User: What is the target, and where does the antibody sit on it? These are the starting sequences.

Target: MVTVKIIFRGELTRWAGRREVEAELPTGSTIQALGKKLALLCGDSFAKHALTKAGSFQPHVAVFADGVHIGRLNGTQTVLTDGKVELMLLPTYEGG

Antibody Fv: VH: QVQLVQSGAEVKKPGASVKVSCKASGYTFTSNGMHWVRQAPGQGLEWMGEINPLTGETNYNEKFNTRVTMTRDTSTSTVYMELSSLRSEDTAVYYCVLPIGSKGRHPSTYWGQGTTVTVSS VL: DIQLTQSPSFLSASVGDRVTITCSASTSIEVLEWYQQKPGKAPKLLIYTTDKLASGVPSRFSGSGSGTEFTLTISSLQPEDFATYYCHQDLHFPLTFGQGTKLEIK

Here is the predicted structure of the unmutated complex.
Amino acid sequence: MVTVKIIFRGELTRWAGRREVEAELPTGSTIQALGKKLALLCGDSFAKHALTKAGSFQPHVAVFADGVHIGRLNGTQTVLTDGKVELMLLPTYEGG
Amino acid sequence: QVQLVQSGAEVKKPGASVKVSCKASGYTFTSNGMHWVRQAPGQGLEWMGEINPLTGETNYNEKFNTRVTMTRDTSTSTVYMELSSLRSEDTAVYYCVLPIGSKGRHPSTYWGQGTTVTVSS
Amino acid sequence: DIQLTQSPSFLSASVGDRVTITCSASTSIEVLEWYQQKPGKAPKLLIYTTDKLASGVPSRFSGSGSGTEFTLTISSLQPEDFATYYCHQDLHFPLTFGQGTKLEIK
Repeated sequence: MVTVKIIFRGELTRWAGRREVEAELPTGSTIQALGKKLALLCGDSFAKHALTKAGSFQPHVAVFADGVHIGRLNGTQTVLTDGKVELMLLPTYEGG
Repeated sequence: QVQLVQSGAEVKKPGASVKVSCKASGYTFTSNGMHWVRQAPGQGLEWMGEINPLTGETNYNEKFNTRVTMTRDTSTSTVYMELSSLRSEDTAVYYCVLPIGSKGRHPSTYWGQGTTVTVSS
Repeated sequence: DIQLTQSPSFLSASVGDRVTITCSASTSIEVLEWYQQKPGKAPKLLIYTTDKLASGVPSRFSGSGSGTEFTLTISSLQPEDFATYYCHQDLHFPLTFGQGTKLEIK
């Protein structure tokens, strides 16, 4: 199992109803799998604003894995490795 | 231990091409994007582009888009950067760069040792 | 493209001084990184996501800022801090660096 600590920033904090949450996922899970887990943990307000119907993160949600933007890794296919991972989620400015 | 080992220095004439290799080890090669950054003598850092080694998808700085090609070979865990139509202003040190969301709380960014490319007539 | 402009481009200071370097972005950005580069070496990450220290970085380094204005501060300059410093944004394509700030010790 990998322990994932999720830190929300900006409007995501309001939609999630909290500043942070922890989740457990199987070792080898991807960022894609996390979206579905967060829908269960954070409820409909978060899911409506931050996720697609398929459970993927919306384009305006930037995801940083241990401080590195996942676009610099493998995007949503980025693998969550053993142990502990810290994710930061924040809304992006449009057009950036 | 994560290591990025680049090919050796190159001396080229204007109009030629150069292909720099970067062999990666110490992590799952397809789990992280690879970037190329260059630095001309006495100058700042310039991002050239990135490759997703899982898909082979690339994203180039438009400044180089017609002249740069990035590829990878998953069987050898190696990425390549090829720059064509070389000019004297392409003289620089070329780095492959691996941003890793490291295990634990602090990211590590790994840089190859650099490959000096000299373009002179 | 998001242009990052550092100020000052050159800075001379004494050991023990408090040093501040600024990075101005041409449009608002969400986070910023800082790198340190010593002559003949590859850059080293100092600060990620605006205000967090990278592995092994001394606590005299700090980062702050938001929107278009970001700062790197060294609270008490040490001889080993003689280097060139770059800001970097890694969220919006093309990825860009500031032009650099060369810090010299008096």

Reply: The target is a bacterial protein of the MoaD/ThiS family, whose members typically have a ubiquitin-like fold. The site takes in a short helix from G71 to N74, a loop from D66 to H69, strand residues including F64, M88 and L90, and the tail around Y93. Numbering runs sequentially along each chain, without an antibody numbering scheme. All structures and changes in binding described here are computed, not measured.

User: With the starting design as the reference, is the target predicted to be bound less tightly after light-chain L95D?

Reply: Yes, much less tightly. L95, in CDR-L3, lies against target R72, and with aspartate there the complex cannot be modelled reliably. An acid near an arginine sounds attractive, but the shorter side chain may give up nonpolar contact and bury a charge without forming a salt bridge.

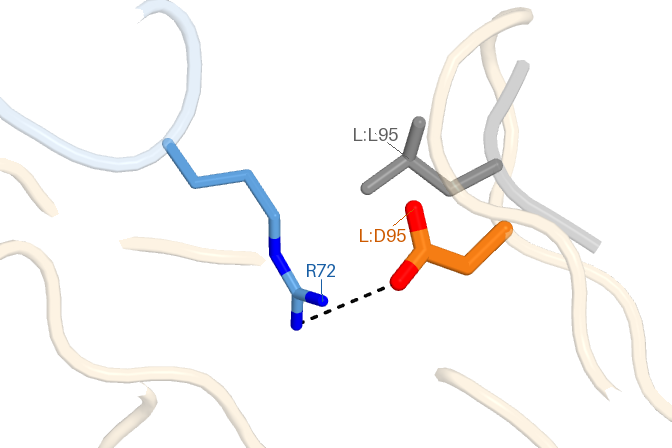
Light-chain L95D beside target R72, with the old side chain gray, the new one orange and target residues blue. In every panel, a dashed line is a polar contact in that particular model; the text goes by what most predictions agree on, which may be fewer bonds.

User: How does heavy-chain G101F/G104A rank against the reference in predicted binding?

Reply: Far below it. Both glycines are in CDR-H3, where G101 grazes target A65, D66 and V68, and G104 grazes D66 and K84. The variant has no dependable placement. Added side chains could crowd the interface or restrict the loop's backbone, but neither mutation can be blamed individually.

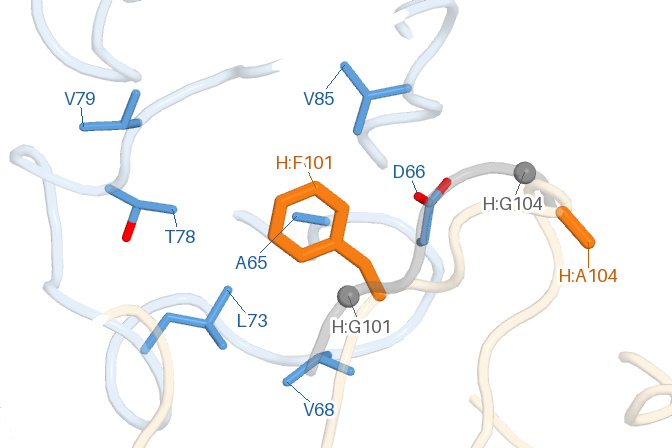
Heavy-chain G101F/G104A with nearby target residues, including A65, D66 and V68.

User: Does heavy-chain P107V weaken predicted binding?

Reply: Yes, it does. P107, in CDR-H3, rests on target D66, and the valine variant's binding geometry is uncertain. Valine removes the proline ring's constraint and offers nothing polar to an acidic neighbor, which may explain the loss.

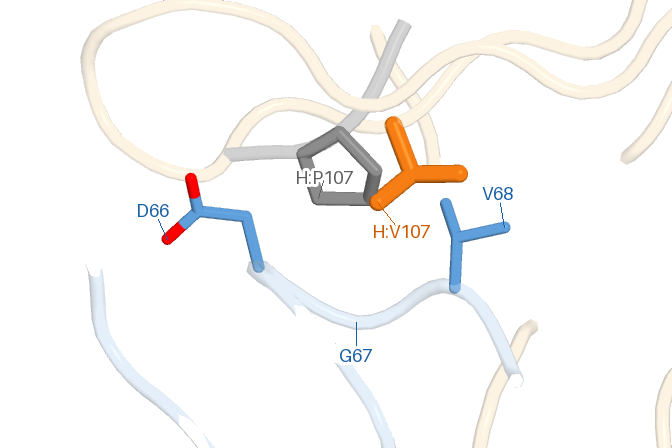
Heavy-chain P107V beside target D66, G67 and V68.

User: Compared with the reference, does light-chain V31I/H92N improve predicted binding?

Reply: No, it declines. V31 in CDR-L1 sits against target F64, while H92 in CDR-L3 only brushes Y93. No reliable structure emerges for the pair. Isoleucine might overfill the space beside F64, but this round cannot separate that from the loss of histidine.

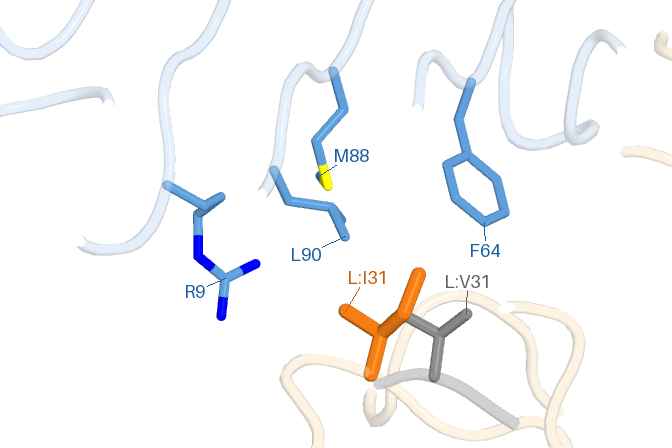
Light-chain V31I with target R9, F64, M88 and L90.

User: Up, down or flat: predicted binding after light-chain Y48R?

Reply: Flat. This framework tyrosine lies against target G67. Arginine keeps that contact and reaches V68, while light-chain H92 gains packing and a hydrogen bond with target E94. Either long side chain seems able to cover the loop, and the extra contacts bring no clear benefit. The reference stays the same.

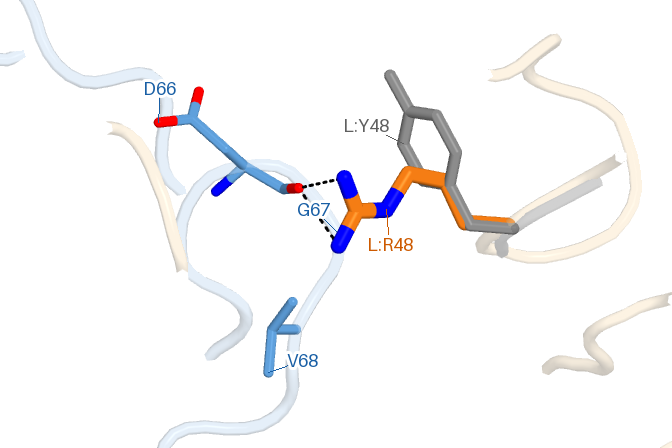
Light-chain Y48R beside target D66, G67 and V68.

User: Is the target expected to be held less tightly after light-chain H92Y?

Reply: Yes, less tightly. Histidine makes only a glancing contact with target Y93, yet tyrosine leaves the complex without a trustworthy model. The larger ring may fit poorly near the target's tail, though so faint a contact explains little.

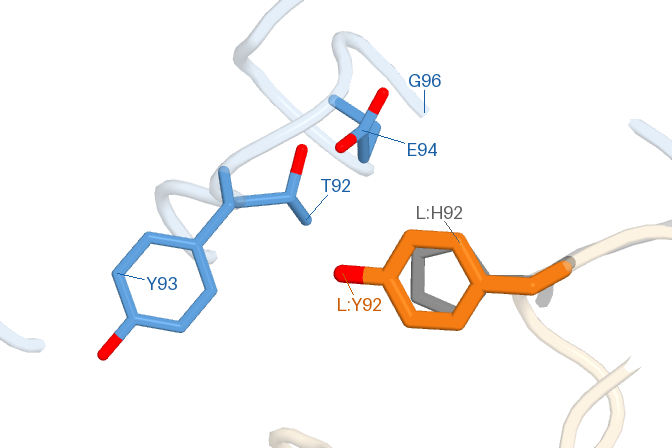
Light-chain H92Y with target T92, Y93, E94 and G96.

User: Where does light-chain H92L rank in predicted binding?

Reply: Far below the reference. The same light touch on target Y93 gives way to an uncertain placement. Since both tyrosine and leucine do worse, histidine's particular shape and polarity may matter, perhaps in supporting CDR-L3 itself.

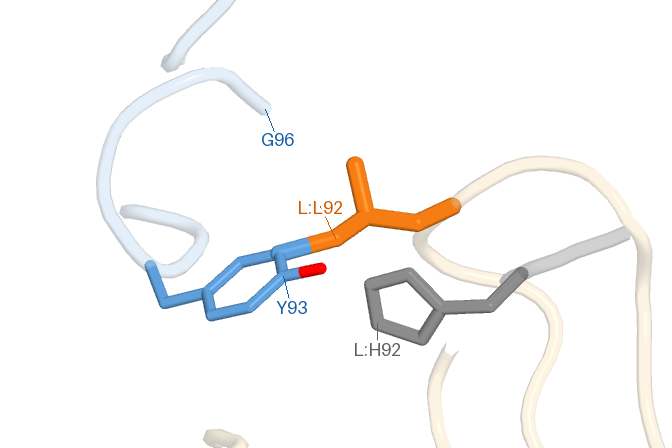
Light-chain H92L near target Y93 and G96.

User: Is light-chain E30L/F93Y predicted to weaken binding?

Reply: Yes, it is. E30 in CDR-L1 packs against target L90 and T92 and hydrogen-bonds to the backbone of Y93, while F93 in CDR-L3 leans on target R72. The variant's contacts cannot be assigned with confidence. Leucine cannot make glutamate's hydrogen bond, a plausible cost, but the added hydroxyl at position 93 could also contribute.

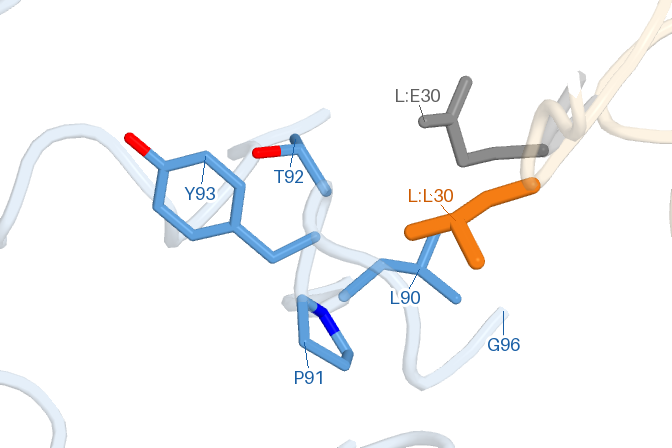
Light-chain E30L beside target L90, P91, T92 and Y93.

User: Does heavy-chain N32D improve on the reference's predicted binding?

Reply: No, binding is expected to decline. N32 in CDR-H1 contacts target L73, and the aspartate variant has no well-defined fit. The two side chains are nearly the same size, so the likely cost is putting a charge against a hydrophobic leucine.

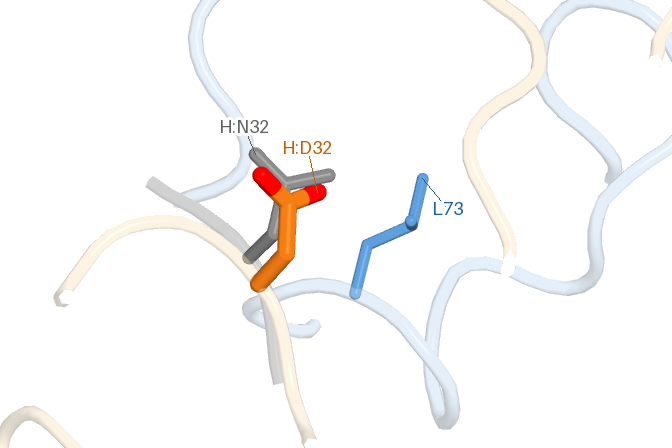
Heavy-chain N32D beside target L73.

User: Up, down or flat: computed binding after light-chain E30K?

Reply: Down, by a lot. Glutamate lies along target L90 and T92 and accepts a hydrogen bond from the backbone of Y93, whereas lysine yields no credible arrangement. Lysine cannot accept that bond, and it also reverses the charge, so both changes may count against it.

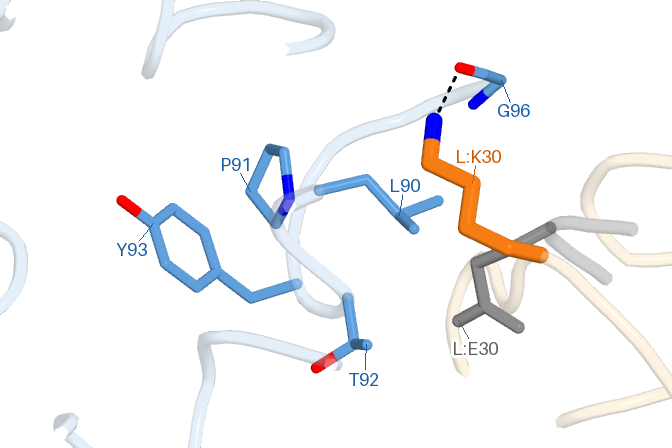
Light-chain E30K beside target L90, P91, T92 and Y93.

User: Is the target predicted to be bound less tightly after light-chain E30L alone?

Reply: Yes, less tightly, so this mutation is unfavorable even without F93Y. Again no dependable structure replaces glutamate's contacts with the target's tail. Leucine and lysine both lack a hydrogen-bond acceptor, and leucine's smaller penalty may reflect its neutrality or its suitability for packing near target L90.

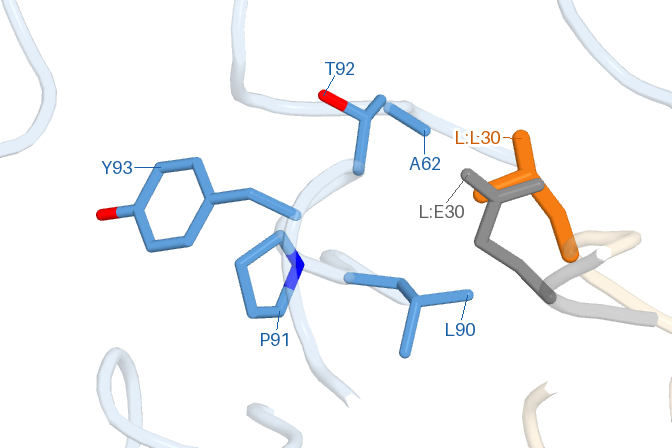
Light-chain E30L with target A62, L90, P91, T92 and Y93.

User: How should heavy-chain N52R be ranked against the reference in modelled binding?

Reply: Far above it. In CDR-H2, asparagine scarcely reaches target N74. Arginine packs against N74 and hydrogen-bonds to the backbone of G71, and nearby heavy-chain L54 also comes to rest on N74. Arginine's length and hydrogen-bond donors probably suit the exposed carbonyls of this short helix. The N52R design becomes the reference.

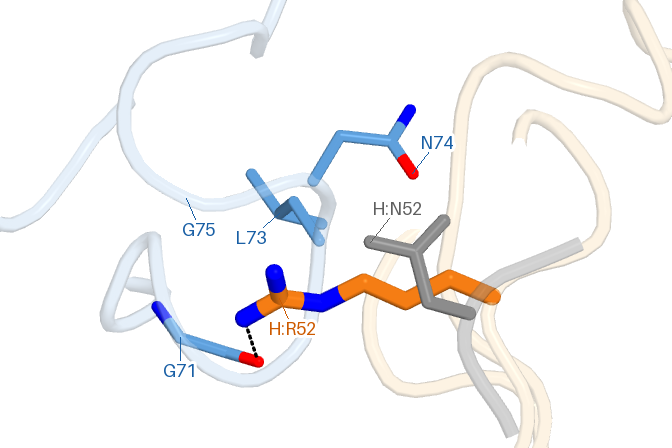
Heavy-chain N52R with target G71, L73, N74 and G75.

User: Does heavy-chain T55S/P99V weaken predicted binding?

Reply: Yes, it does. In CDR-H2, T55 skims target Q77, whereas serine holds no consistent contact. In CDR-H3, P99 lies against target R72, and valine touches both R72 and V68. The contacts do not readily explain the decline. Losing proline's rigidity might matter, but the mutations are not tested separately.

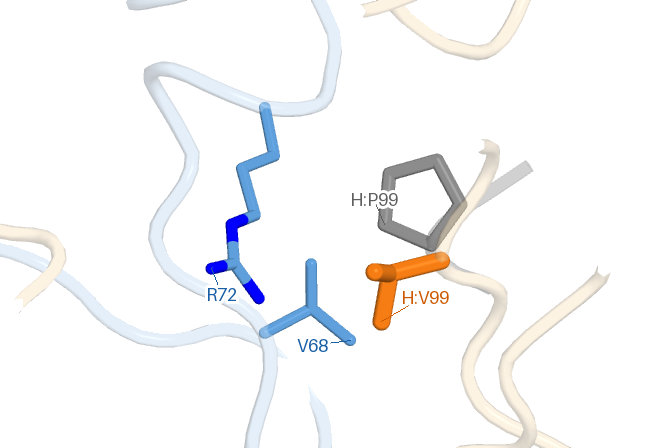
Heavy-chain P99V beside target V68 and R72.

User: Compared with the reference, does heavy-chain P107K improve predicted binding?

Reply: Yes, it improves. Proline touches target G67 in the current reference, and lysine spans G67 and V68. Elsewhere on the heavy chain, R52 gains a hydrogen bond to the backbone of target L73, and the G104 backbone gains one to D66. Heavy-chain S31 loses its bond to N74, and H35 its contact with R72.

Valine did worse here, although in the starting design, so merely removing proline is unlikely to be the benefit. Lysine's reach and its charge near acidic D66 may help, though no salt bridge appears. P107K joins N52R in the reference.

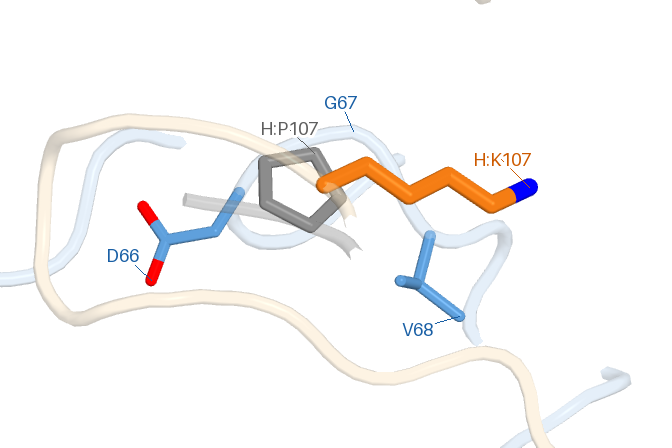
Heavy-chain P107K beside target D66, G67 and V68.

User: Up, down or flat: predicted binding after heavy-chain I100R?

Reply: Sharply down. This CDR-H3 isoleucine just brushes target V68, while arginine packs against it and hydrogen-bonds to the backbones of D66 and G67. Heavy-chain G33, P99 and S102 also gain contacts. However, heavy-chain N32 loses its packing on target L73, and the bonds from R52 to L73 and from G104 to D66 disappear. Arginine may shift the interface at a cost that its new bonds cannot repay.

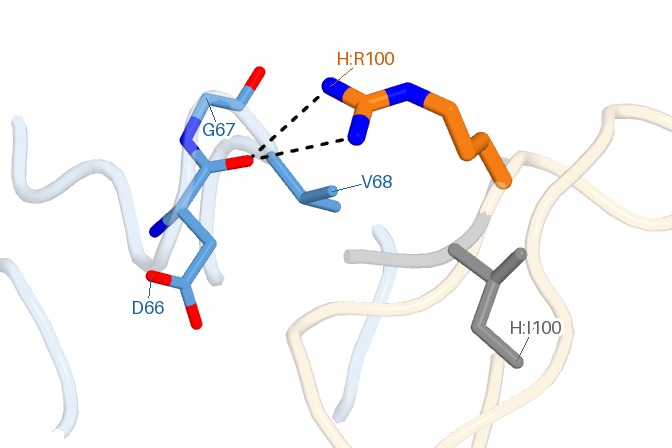
Heavy-chain I100R beside target D66, G67 and V68.

User: Is the target expected to be bound less tightly after heavy-chain G33I?

Reply: Yes, less tightly. G33 in CDR-H1 forms a backbone-to-backbone hydrogen bond with target R72. Isoleucine keeps it and adds packing on R72, but heavy-chain R52 no longer rests on target N74. A branched, nonpolar side chain may sit awkwardly in this polar pocket and disturb its neighbor.

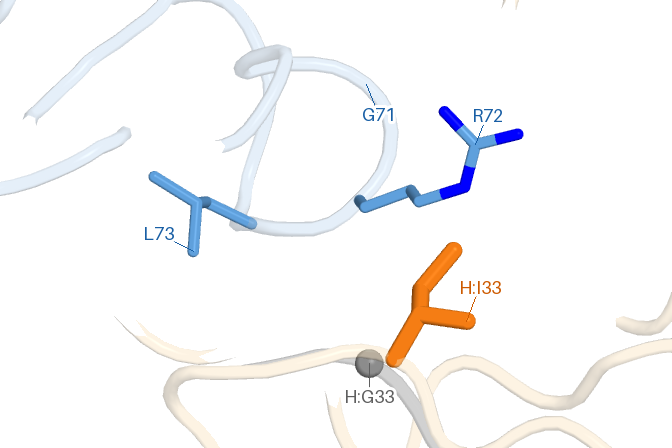
Heavy-chain G33I with target G71, R72 and L73.

User: How does heavy-chain G33N with light-chain F93D rank in predicted binding?

Reply: Above the reference. Heavy-chain N33 retains glycine's backbone bond with target R72, packs against that residue and hydrogen-bonds to the backbone of G71. Light-chain D93 replaces phenylalanine's packing on R72 with a salt bridge. Heavy-chain E50 and light-chain L95 also gain packing on R72, and heavy-chain R52 gains a hydrogen bond to N74.

Unlike isoleucine, asparagine can pair with the helix backbone, and aspartate complements R72's charge. Both are plausible contributors, but neither is isolated. Both are carried forward.

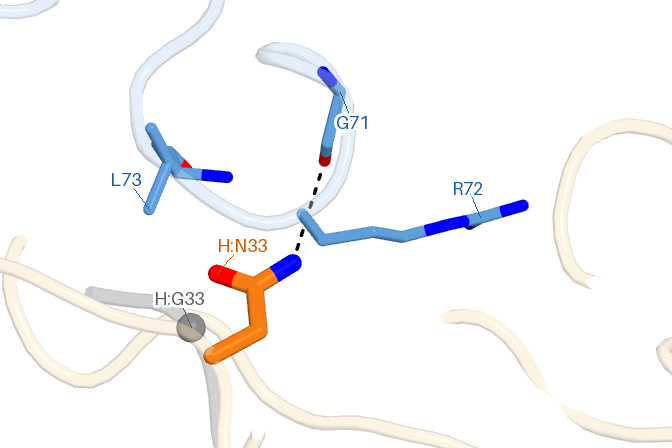
Heavy-chain G33N with target G71, R72 and L73.

User: Which design comes out best overall?

Reply: The one carrying heavy-chain G33N/N52R/P107K and light-chain F93D. It is predicted to bind far better than the starting design, and its interface is modelled with confidence.

Its sequence is: VH: QVQLVQSGAEVKKPGASVKVSCKASGYTFTSNNMHWVRQAPGQGLEWMGEIRPLTGETNYNEKFNTRVTMTRDTSTSTVYMELSSLRSEDTAVYYCVLPIGSKGRHKSTYWGQGTTVTVSS VL: DIQLTQSPSFLSASVGDRVTITCSASTSIEVLEWYQQKPGKAPKLLIYTTDKLASGVPSRFSGSGSGTEFTLTISSLQPEDFATYYCHQDLHDPLTFGQGTKLEIK

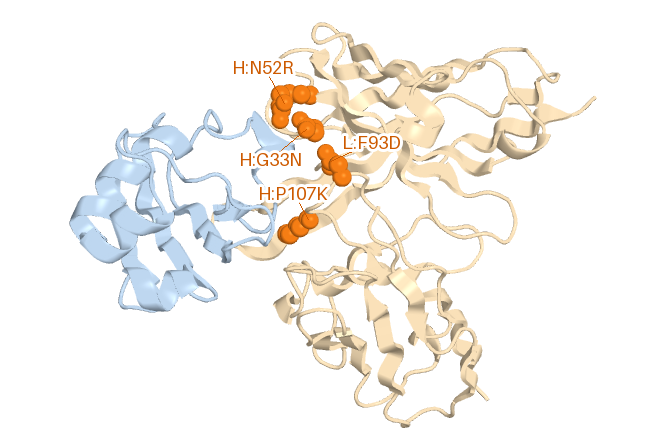
The final complex, with the target pale blue, the antibody pale orange and side chains that differ from the start as orange spheres.

User: What does this target want from a binder?

Reply: The predictions favor polar partners around the target's G71 to N74 helix. Heavy-chain position 52 favors a long hydrogen-bond donor, with arginine giving the largest predicted gain from a single mutation. Heavy-chain N33 also bonds to the helix backbone, and neutral N32 covers target L73. Target R72 is met by acids at heavy-chain 50 and light-chain 93 and by nonpolar light-chain L95, although the evidence for N33 and D93 applies only to the pair.

At the target's D66 to V68 loop, the predictions favor lysine at heavy-chain 107 and keeping the CDR-H3 glycines together. Along the strands and tail, they favor light-chain E30 as a hydrogen-bond acceptor and histidine at light-chain 92. Light-chain V31, T49 and L91 cover target F64, a contribution that no single mutation tests.

They disfavor aspartate at heavy-chain 32 or light-chain 95, isoleucine at heavy-chain 33, valine at heavy-chain 107, arginine at heavy-chain 100, and leucine or lysine at light-chain 30. Opposite charges and extra contacts are not enough in themselves: the favored side chains appear to reach a suitable partner while leaving the main contacts around them in place.